The target is a phage protein, possibly just one domain of it: MTNFYALFKFKRTGTNFICTHVCYDKEQCEIMGETHERKWTDREFVQVIEARSYKHAEEIAIKNGWISPRKIDM

The starting binder is a 122-residue nanobody: QVQLQESGGGLVQAGGSLRLSCAASGTRFSFKRTGWYRQAPGKEREFVATIEKGGITNYADSVKGRFTISRDNAKNTVYLQMNSLKPEDTAVYYCAVVEVIYSETPTETTYWGQGTQVTVSS

The site has three parts. A helical stretch of the target carries K26 and I31 among the acidic E27, E30 and E34. A strand runs from F45 to E50, and beyond it lie the helical H56, I60 and N64 and the loop residue W66. Numbering is sequential along each chain, with no antibody scheme.

Each mutant is compared with the reference, the best design so far, which at first is the starting nanobody. The structures and binding effects may look plausible, but all of them are predictions and none is a measurement.

The first mutant, F31D, replaces a CDR1 phenylalanine that rests against the target's F45. The predicted effect is strongly negative, and the nanobody can no longer be placed reliably on the target. Aspartate probably costs a hydrophobic contact while bringing negative charge toward an acidic helix.

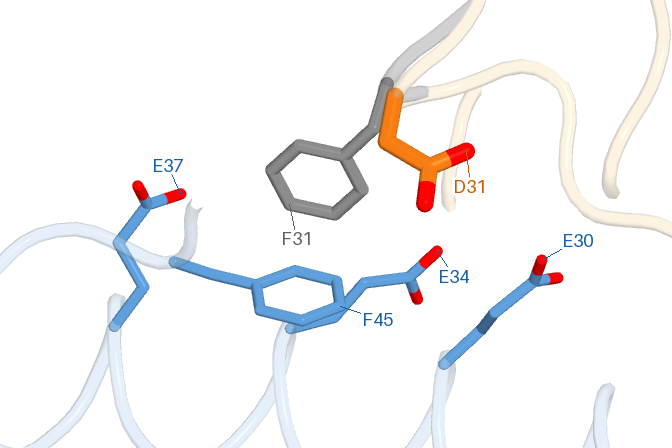
F31D, laid onto the reference pose, with the old side chain in gray, the new one in orange and target residues E30, E34, E37 and F45 in blue. The close-ups each come from a single predicted structure, whose polar contacts are dashed; the text goes by what most predictions agree on, which may be fewer bonds.

In CDR3, S103I changes a serine that only grazes the target's E50, I60 and N64. This mutant scores far below the reference. With no dependable pose to inspect, one can only infer that a larger, wholly nonpolar side chain sits badly beside E50.

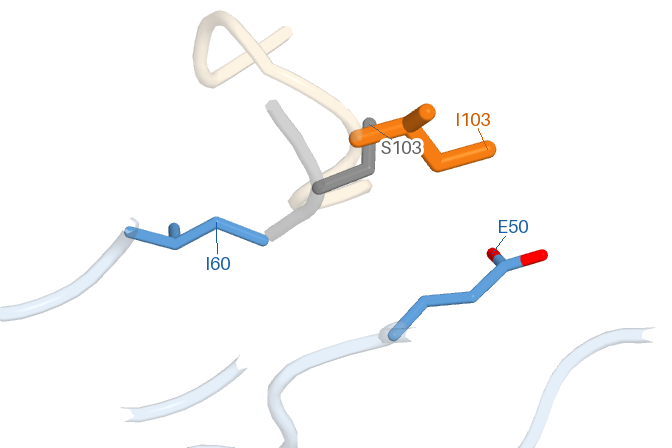
S103I beside target residues E50 and I60.

S103N changes the same serine and comes with Y102T. The tyrosine lies against the target's Q47 and W66, and its backbone hydrogen-bonds to that of E50. Predicted affinity falls. T102 keeps the backbone bond, touches W66 and hydrogen-bonds to Q47, while N103 makes only glancing contact and the binder's E104 gains packing on the target's H56. Threonine may be a poor replacement for a broad aromatic surface, though either substitution could be responsible.

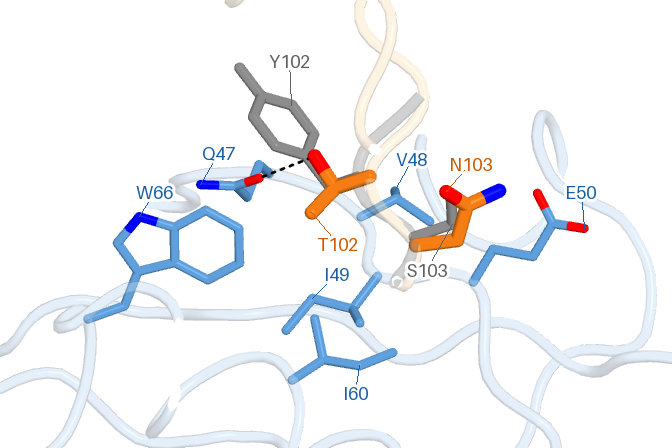
Y102T and S103N with the target's Q47 to E50, I60 and W66.

I101N alters a CDR3 isoleucine that leans on the target's K26, and S103P accompanies it at the lightly engaged serine. Together they have a large negative predicted effect and leave no convincing bound structure. Lost nonpolar contact and a loop constrained by proline are both possible causes.

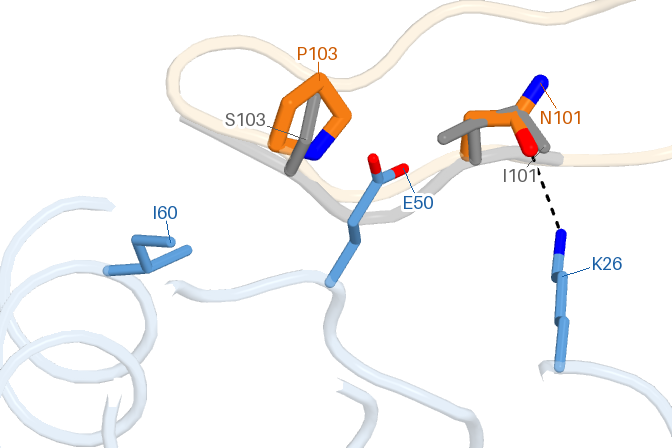
I101N and S103P near target residues K26, E50 and I60.

At the same two positions, one against the target's K26 and one near E50, come I101K and S103L. Predicted affinity drops steeply, and the binding geometry is uncertain. The new lysine may be repelled by K26, and leucine may share isoleucine's difficulty at 103.

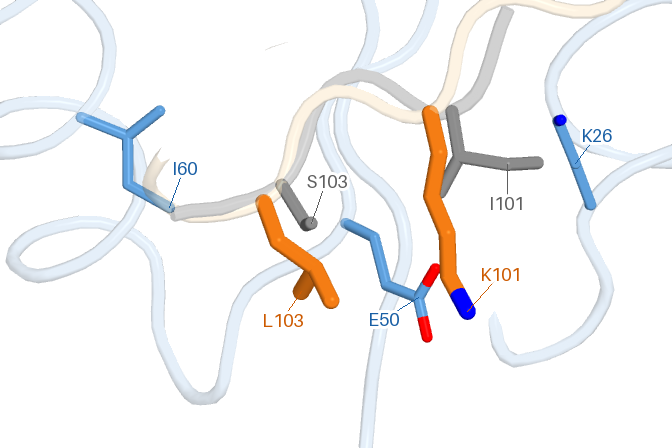
I101K and S103L near target residues K26, E50 and I60.

G26S in CDR1 and K53G in CDR2 change binder residues that just brush the target's E27 and V46, respectively. The mutant scores below the reference and has no trustworthy pose. Such faint contacts explain little, although removing one glycine and adding another could alter the shapes the loops prefer.

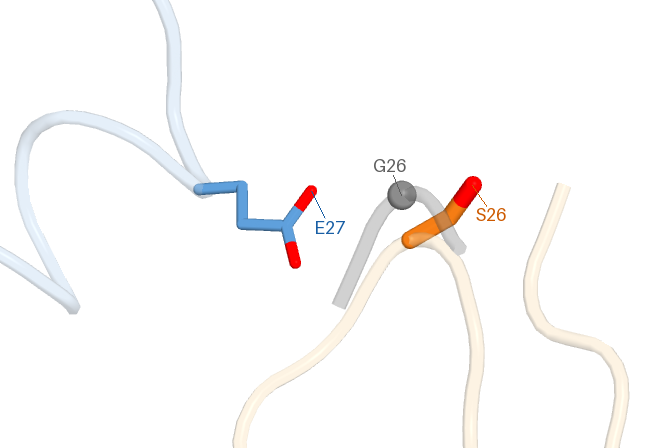
G26S next to the target's E27.

V100I adds one carbon to a CDR3 valine that scarcely reaches the target's K26. Predicted affinity is essentially unchanged, and the reference keeps its valine. Isoleucine makes the same marginal contact, so the extra bulk seems to find nothing to fill.

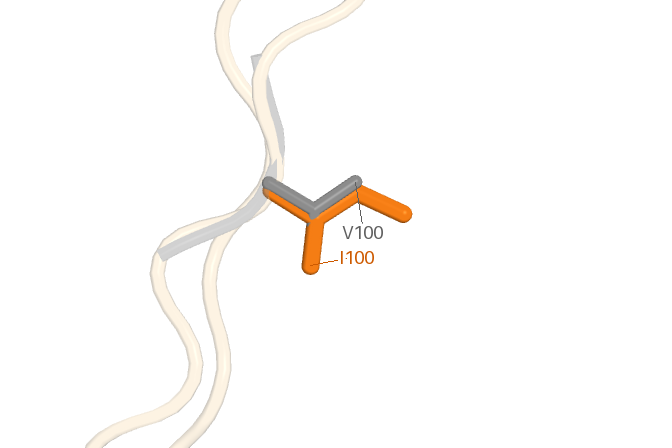
V100I, with no target residue close enough to draw.

F31D returns at the residue that packs against the target's F45, now paired with S103E at the serine near E50. The predicted effect is heavily negative, with no clear placement of the binder. F31D did similar damage alone, so this says little about glutamate at 103.

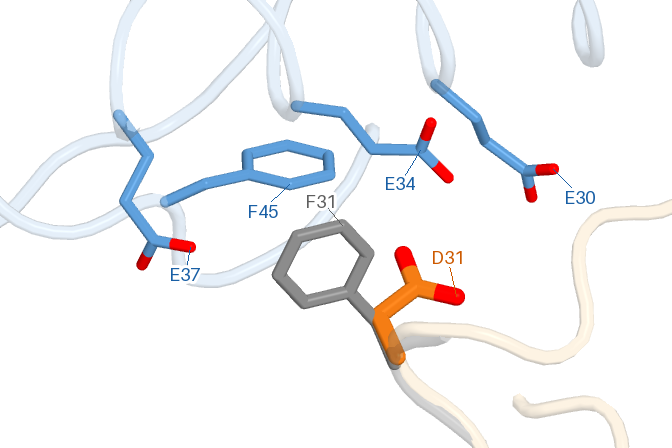
F31D, laid onto the reference pose, among target residues E30, E34, E37 and F45.

G26L and R28S both fall in CDR1. The glycine merely skims the target's E27, but the arginine lies along E27, E30, I31 and E34, with a backbone hydrogen bond to E30 and a salt bridge to E34. This pair scores far below the reference, and no reliable complex emerges. Losing a long, positive side chain from an acidic helix is a likely cause, though leucine at 26 may contribute.

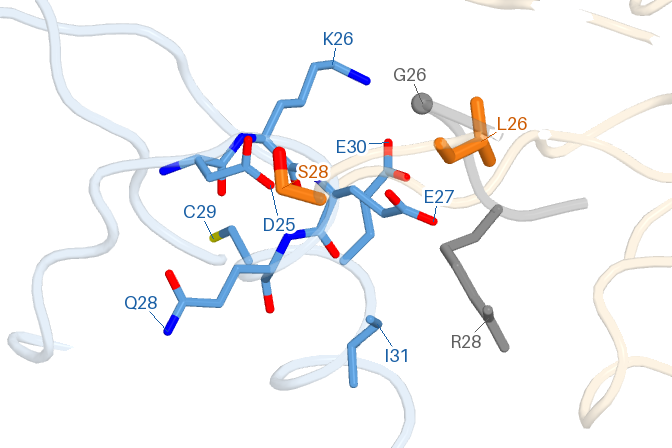
G26L and R28S, laid onto the reference pose, along target residues D25 to I31.

K32T removes a CDR1 lysine that forms a salt bridge with the target's E30 but also sits near the like charge of K26. Predicted affinity falls sharply, and the pose becomes doubtful. The salt bridge apparently matters more than any repulsion relieved.

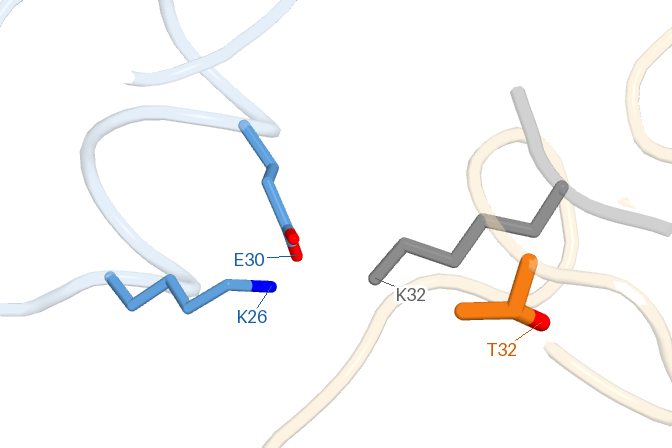
K32T with target residues K26 and E30.

S30E replaces a CDR1 serine hydrogen-bonded to the target's E34, while Y102W enlarges the ring that meets Q47 and W66. The predicted effect is negative. The new contacts cannot be read with confidence, but glutamate could be repelled by E34, and tryptophan may not fit the tyrosine's space.

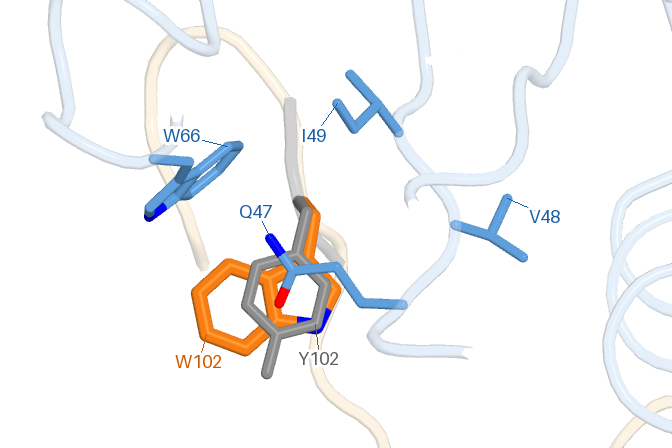
Y102W with target residues Q47, V48, I49 and W66.

K53F and P106Y put aromatic rings in place of the lysine bordering the target's V46 and a CDR3 proline resting on W66. The result scores well below the reference, without a credible pose. Proline packs well against tryptophan and stiffens a loop, so its loss may matter, but the two substitutions are not separated.

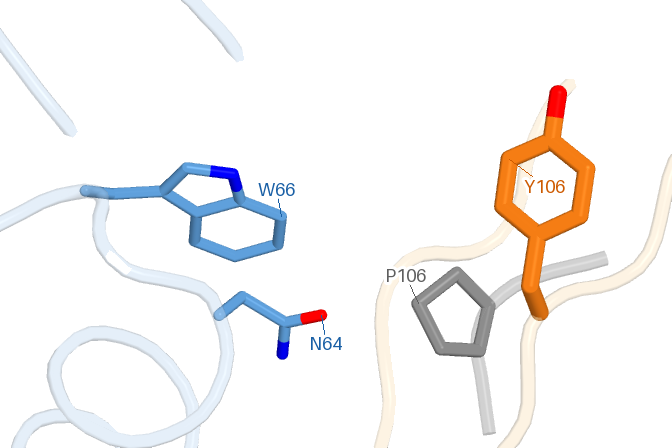
P106Y beside target residues N64 and W66.

E99D shortens a CDR3 glutamate that forms a salt bridge with the target's K26 while lying near the like-charged E30. With it, I101H replaces the isoleucine against K26. Predicted affinity rises, and this mutant becomes the reference.

D99 keeps both charged neighbors, and H101 hydrogen-bonds to the target's E50. The binder's V100 also gains a backbone hydrogen bond to K26, and its K32 is no longer close to that lysine. The gain plausibly comes from new polar bonds and better spacing of charges, though neither substitution can take sole credit.

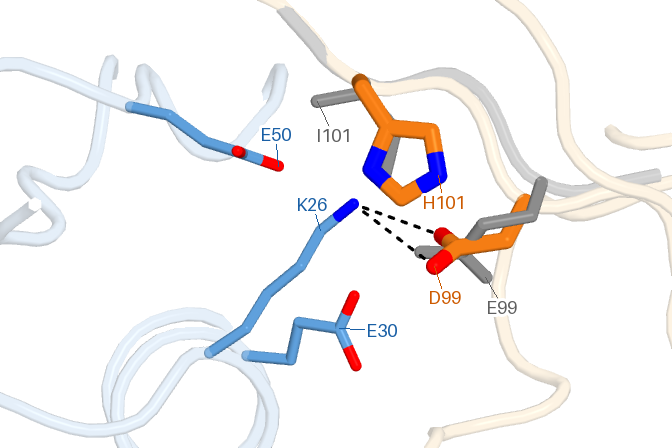
E99D and I101H with target residues K26, E30 and E50.

On this background, S103T adds a methyl group to the serine, which lightly touches the target's E50, I60, N64 and W66. The predicted effect is positive, so T103 is carried forward. It packs against E50. Threonine branches as isoleucine does, but it is smaller and keeps a hydroxyl, which suggests that this spot accepts a little more bulk in a compact, polar side chain.

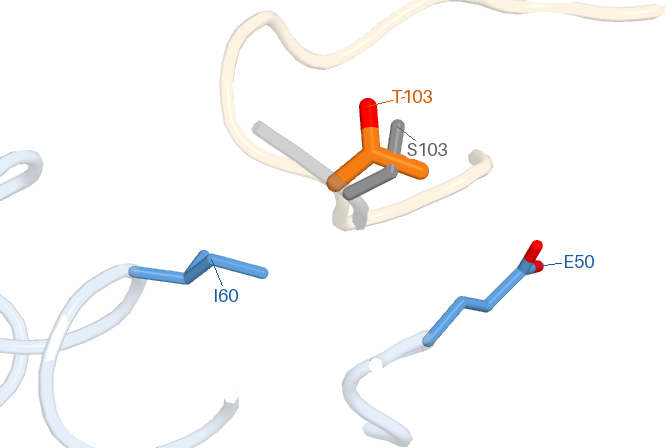
S103T beside target residues E50 and I60.

F31L changes the phenylalanine, now against the target's E34 as well as F45, and V100T changes the valine whose backbone bonds to K26. The mutant scores above the reference and takes its place with both substitutions. L31 contacts F45 and V46, while T100 preserves the backbone bond. Leucine may suit the strand's hydrophobic patch better, or threonine its polar surroundings, and the pair cannot tell us which.

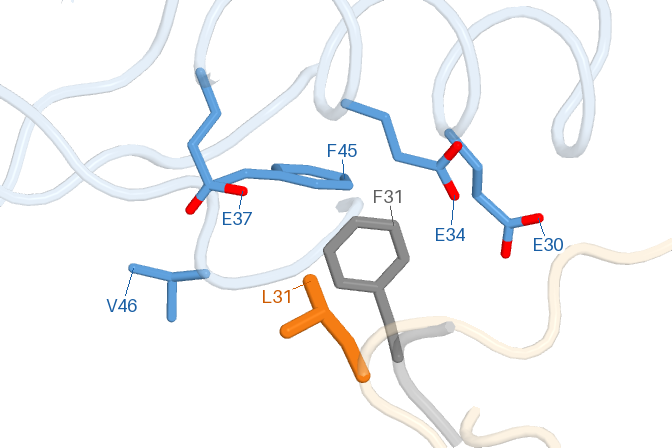
F31L among target residues E30, E34, E37, F45 and V46.

D99E restores the longer acid opposite the target's K26. Its partner, E104D, shortens a CDR3 glutamate that hydrogen-bonds to H56, packs against I60 and makes a backbone hydrogen bond to N64. Predicted affinity falls. E99 retains the salt bridge and D104 still meets H56 and I60, but the backbone bond moves to the target's K63. The binder's K53 also loses a hydrogen bond that it makes to the V46 backbone in the reference. With the charges unchanged, side-chain length seems to matter at one or both positions.

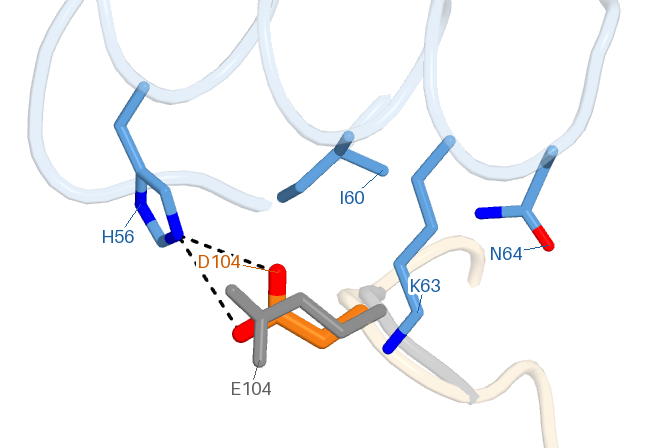
E104D with target residues H56, I60, K63 and N64.

G26S now appears alone, at the glycine on the edge of the target's E27. Its predicted effect is strongly negative. Serine touches E27 just as faintly, and the binder's P106 gains a contact with the target's N64, so the contacts do not explain the drop. CDR1 may need a backbone shape that glycine adopts most easily.

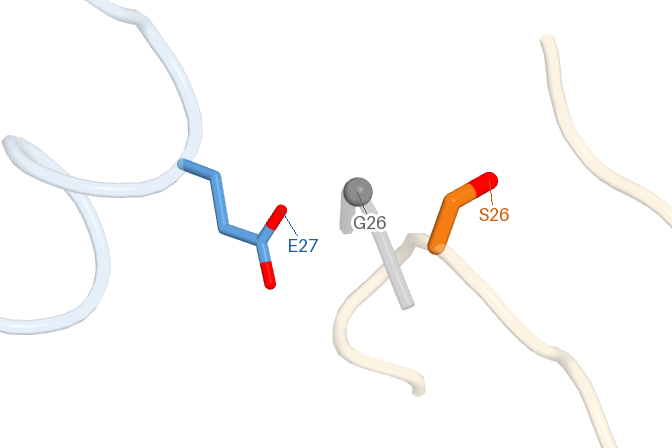
G26S next to the target's E27.

L31V trims the leucine lying on the target's F45 and V46, and K53M replaces the lysine bonded to the V46 backbone. This combination scores below the reference. V31 packs only against F45, and M53, lacking lysine's amino group, hardly reaches V46. Both loosen the hold on V46, which may account for the decline.

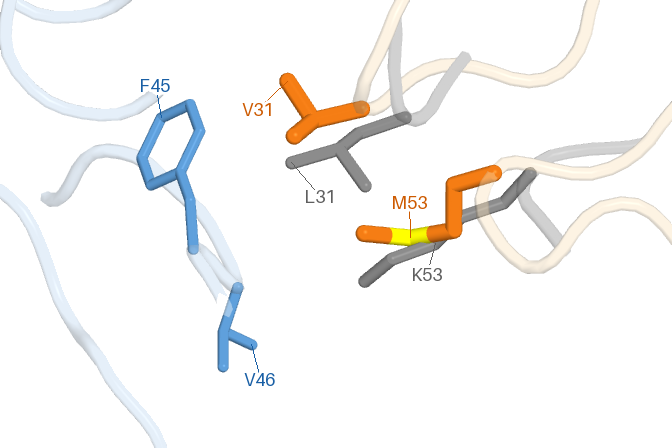
L31V and K53M with target residues F45 and V46.

H101G removes the side chain that hydrogen-bonds to the target's E50. Predicted affinity falls a long way. G101 makes no lasting contact, T100 loses its bond to K26, and Y102 leaves Q47 and W66 for the target's K26 and E30. L31 also picks up a contact with Q47. Such wide changes suggest that a flexible glycine here lets CDR3 rearrange, on top of the lost bond.

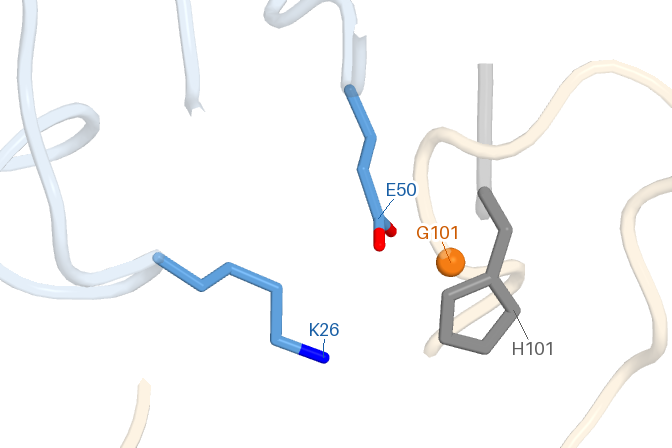
H101G with target residues K26 and E50.

The best design overall carries F31L, E99D, V100T, I101H and S103T. It scores far above the starting nanobody, and its interface is modelled with confidence.

Its sequence is: QVQLQESGGGLVQAGGSLRLSCAASGTRFSLKRTGWYRQAPGKEREFVATIEKGGITNYADSVKGRFTISRDNAKNTVYLQMNSLKPEDTAVYYCAVVDTHYTETPTETTYWGQGTQVTVSS

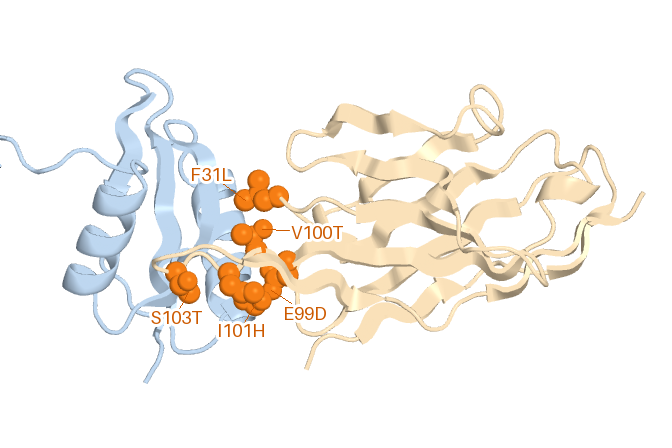
The whole final complex, with the target in pale blue, the binder in pale orange and the side chains that differ from the start as orange spheres.

Against this target's acidic helix, the predictions favor positive charge and hydrogen bonding from CDR1: R28 stretched along the helix and paired with E34, K32 paired with E30, and a small, neutral S30 bonded to E34. At the target's F45 and V46, they favor a hydrophobic residue at binder position 31, leucine in the best design, with K53 donating a hydrogen bond to the backbone.

In CDR3, the favored arrangement has the short acid D99 and the backbone of residue 100 holding the target's K26. H101, the Y102 backbone and the compact T103 converge on the target's E50. The rings of Y102 and P106 cover W66, and E104 spans H56, I60 and N64.

The clearest things to avoid, each seen as a single substitution, are aspartate at 31, loss of the lysine at 32, isoleucine at 103, glycine at 101 and serine in place of G26. Paired substitutions also argue, less firmly, against an acid at 30 and against replacing R28, K53, Y102 or P106. Light contact is no guarantee that a position is free to change, since 26 and 103 both start with very little and can still shift predicted affinity greatly.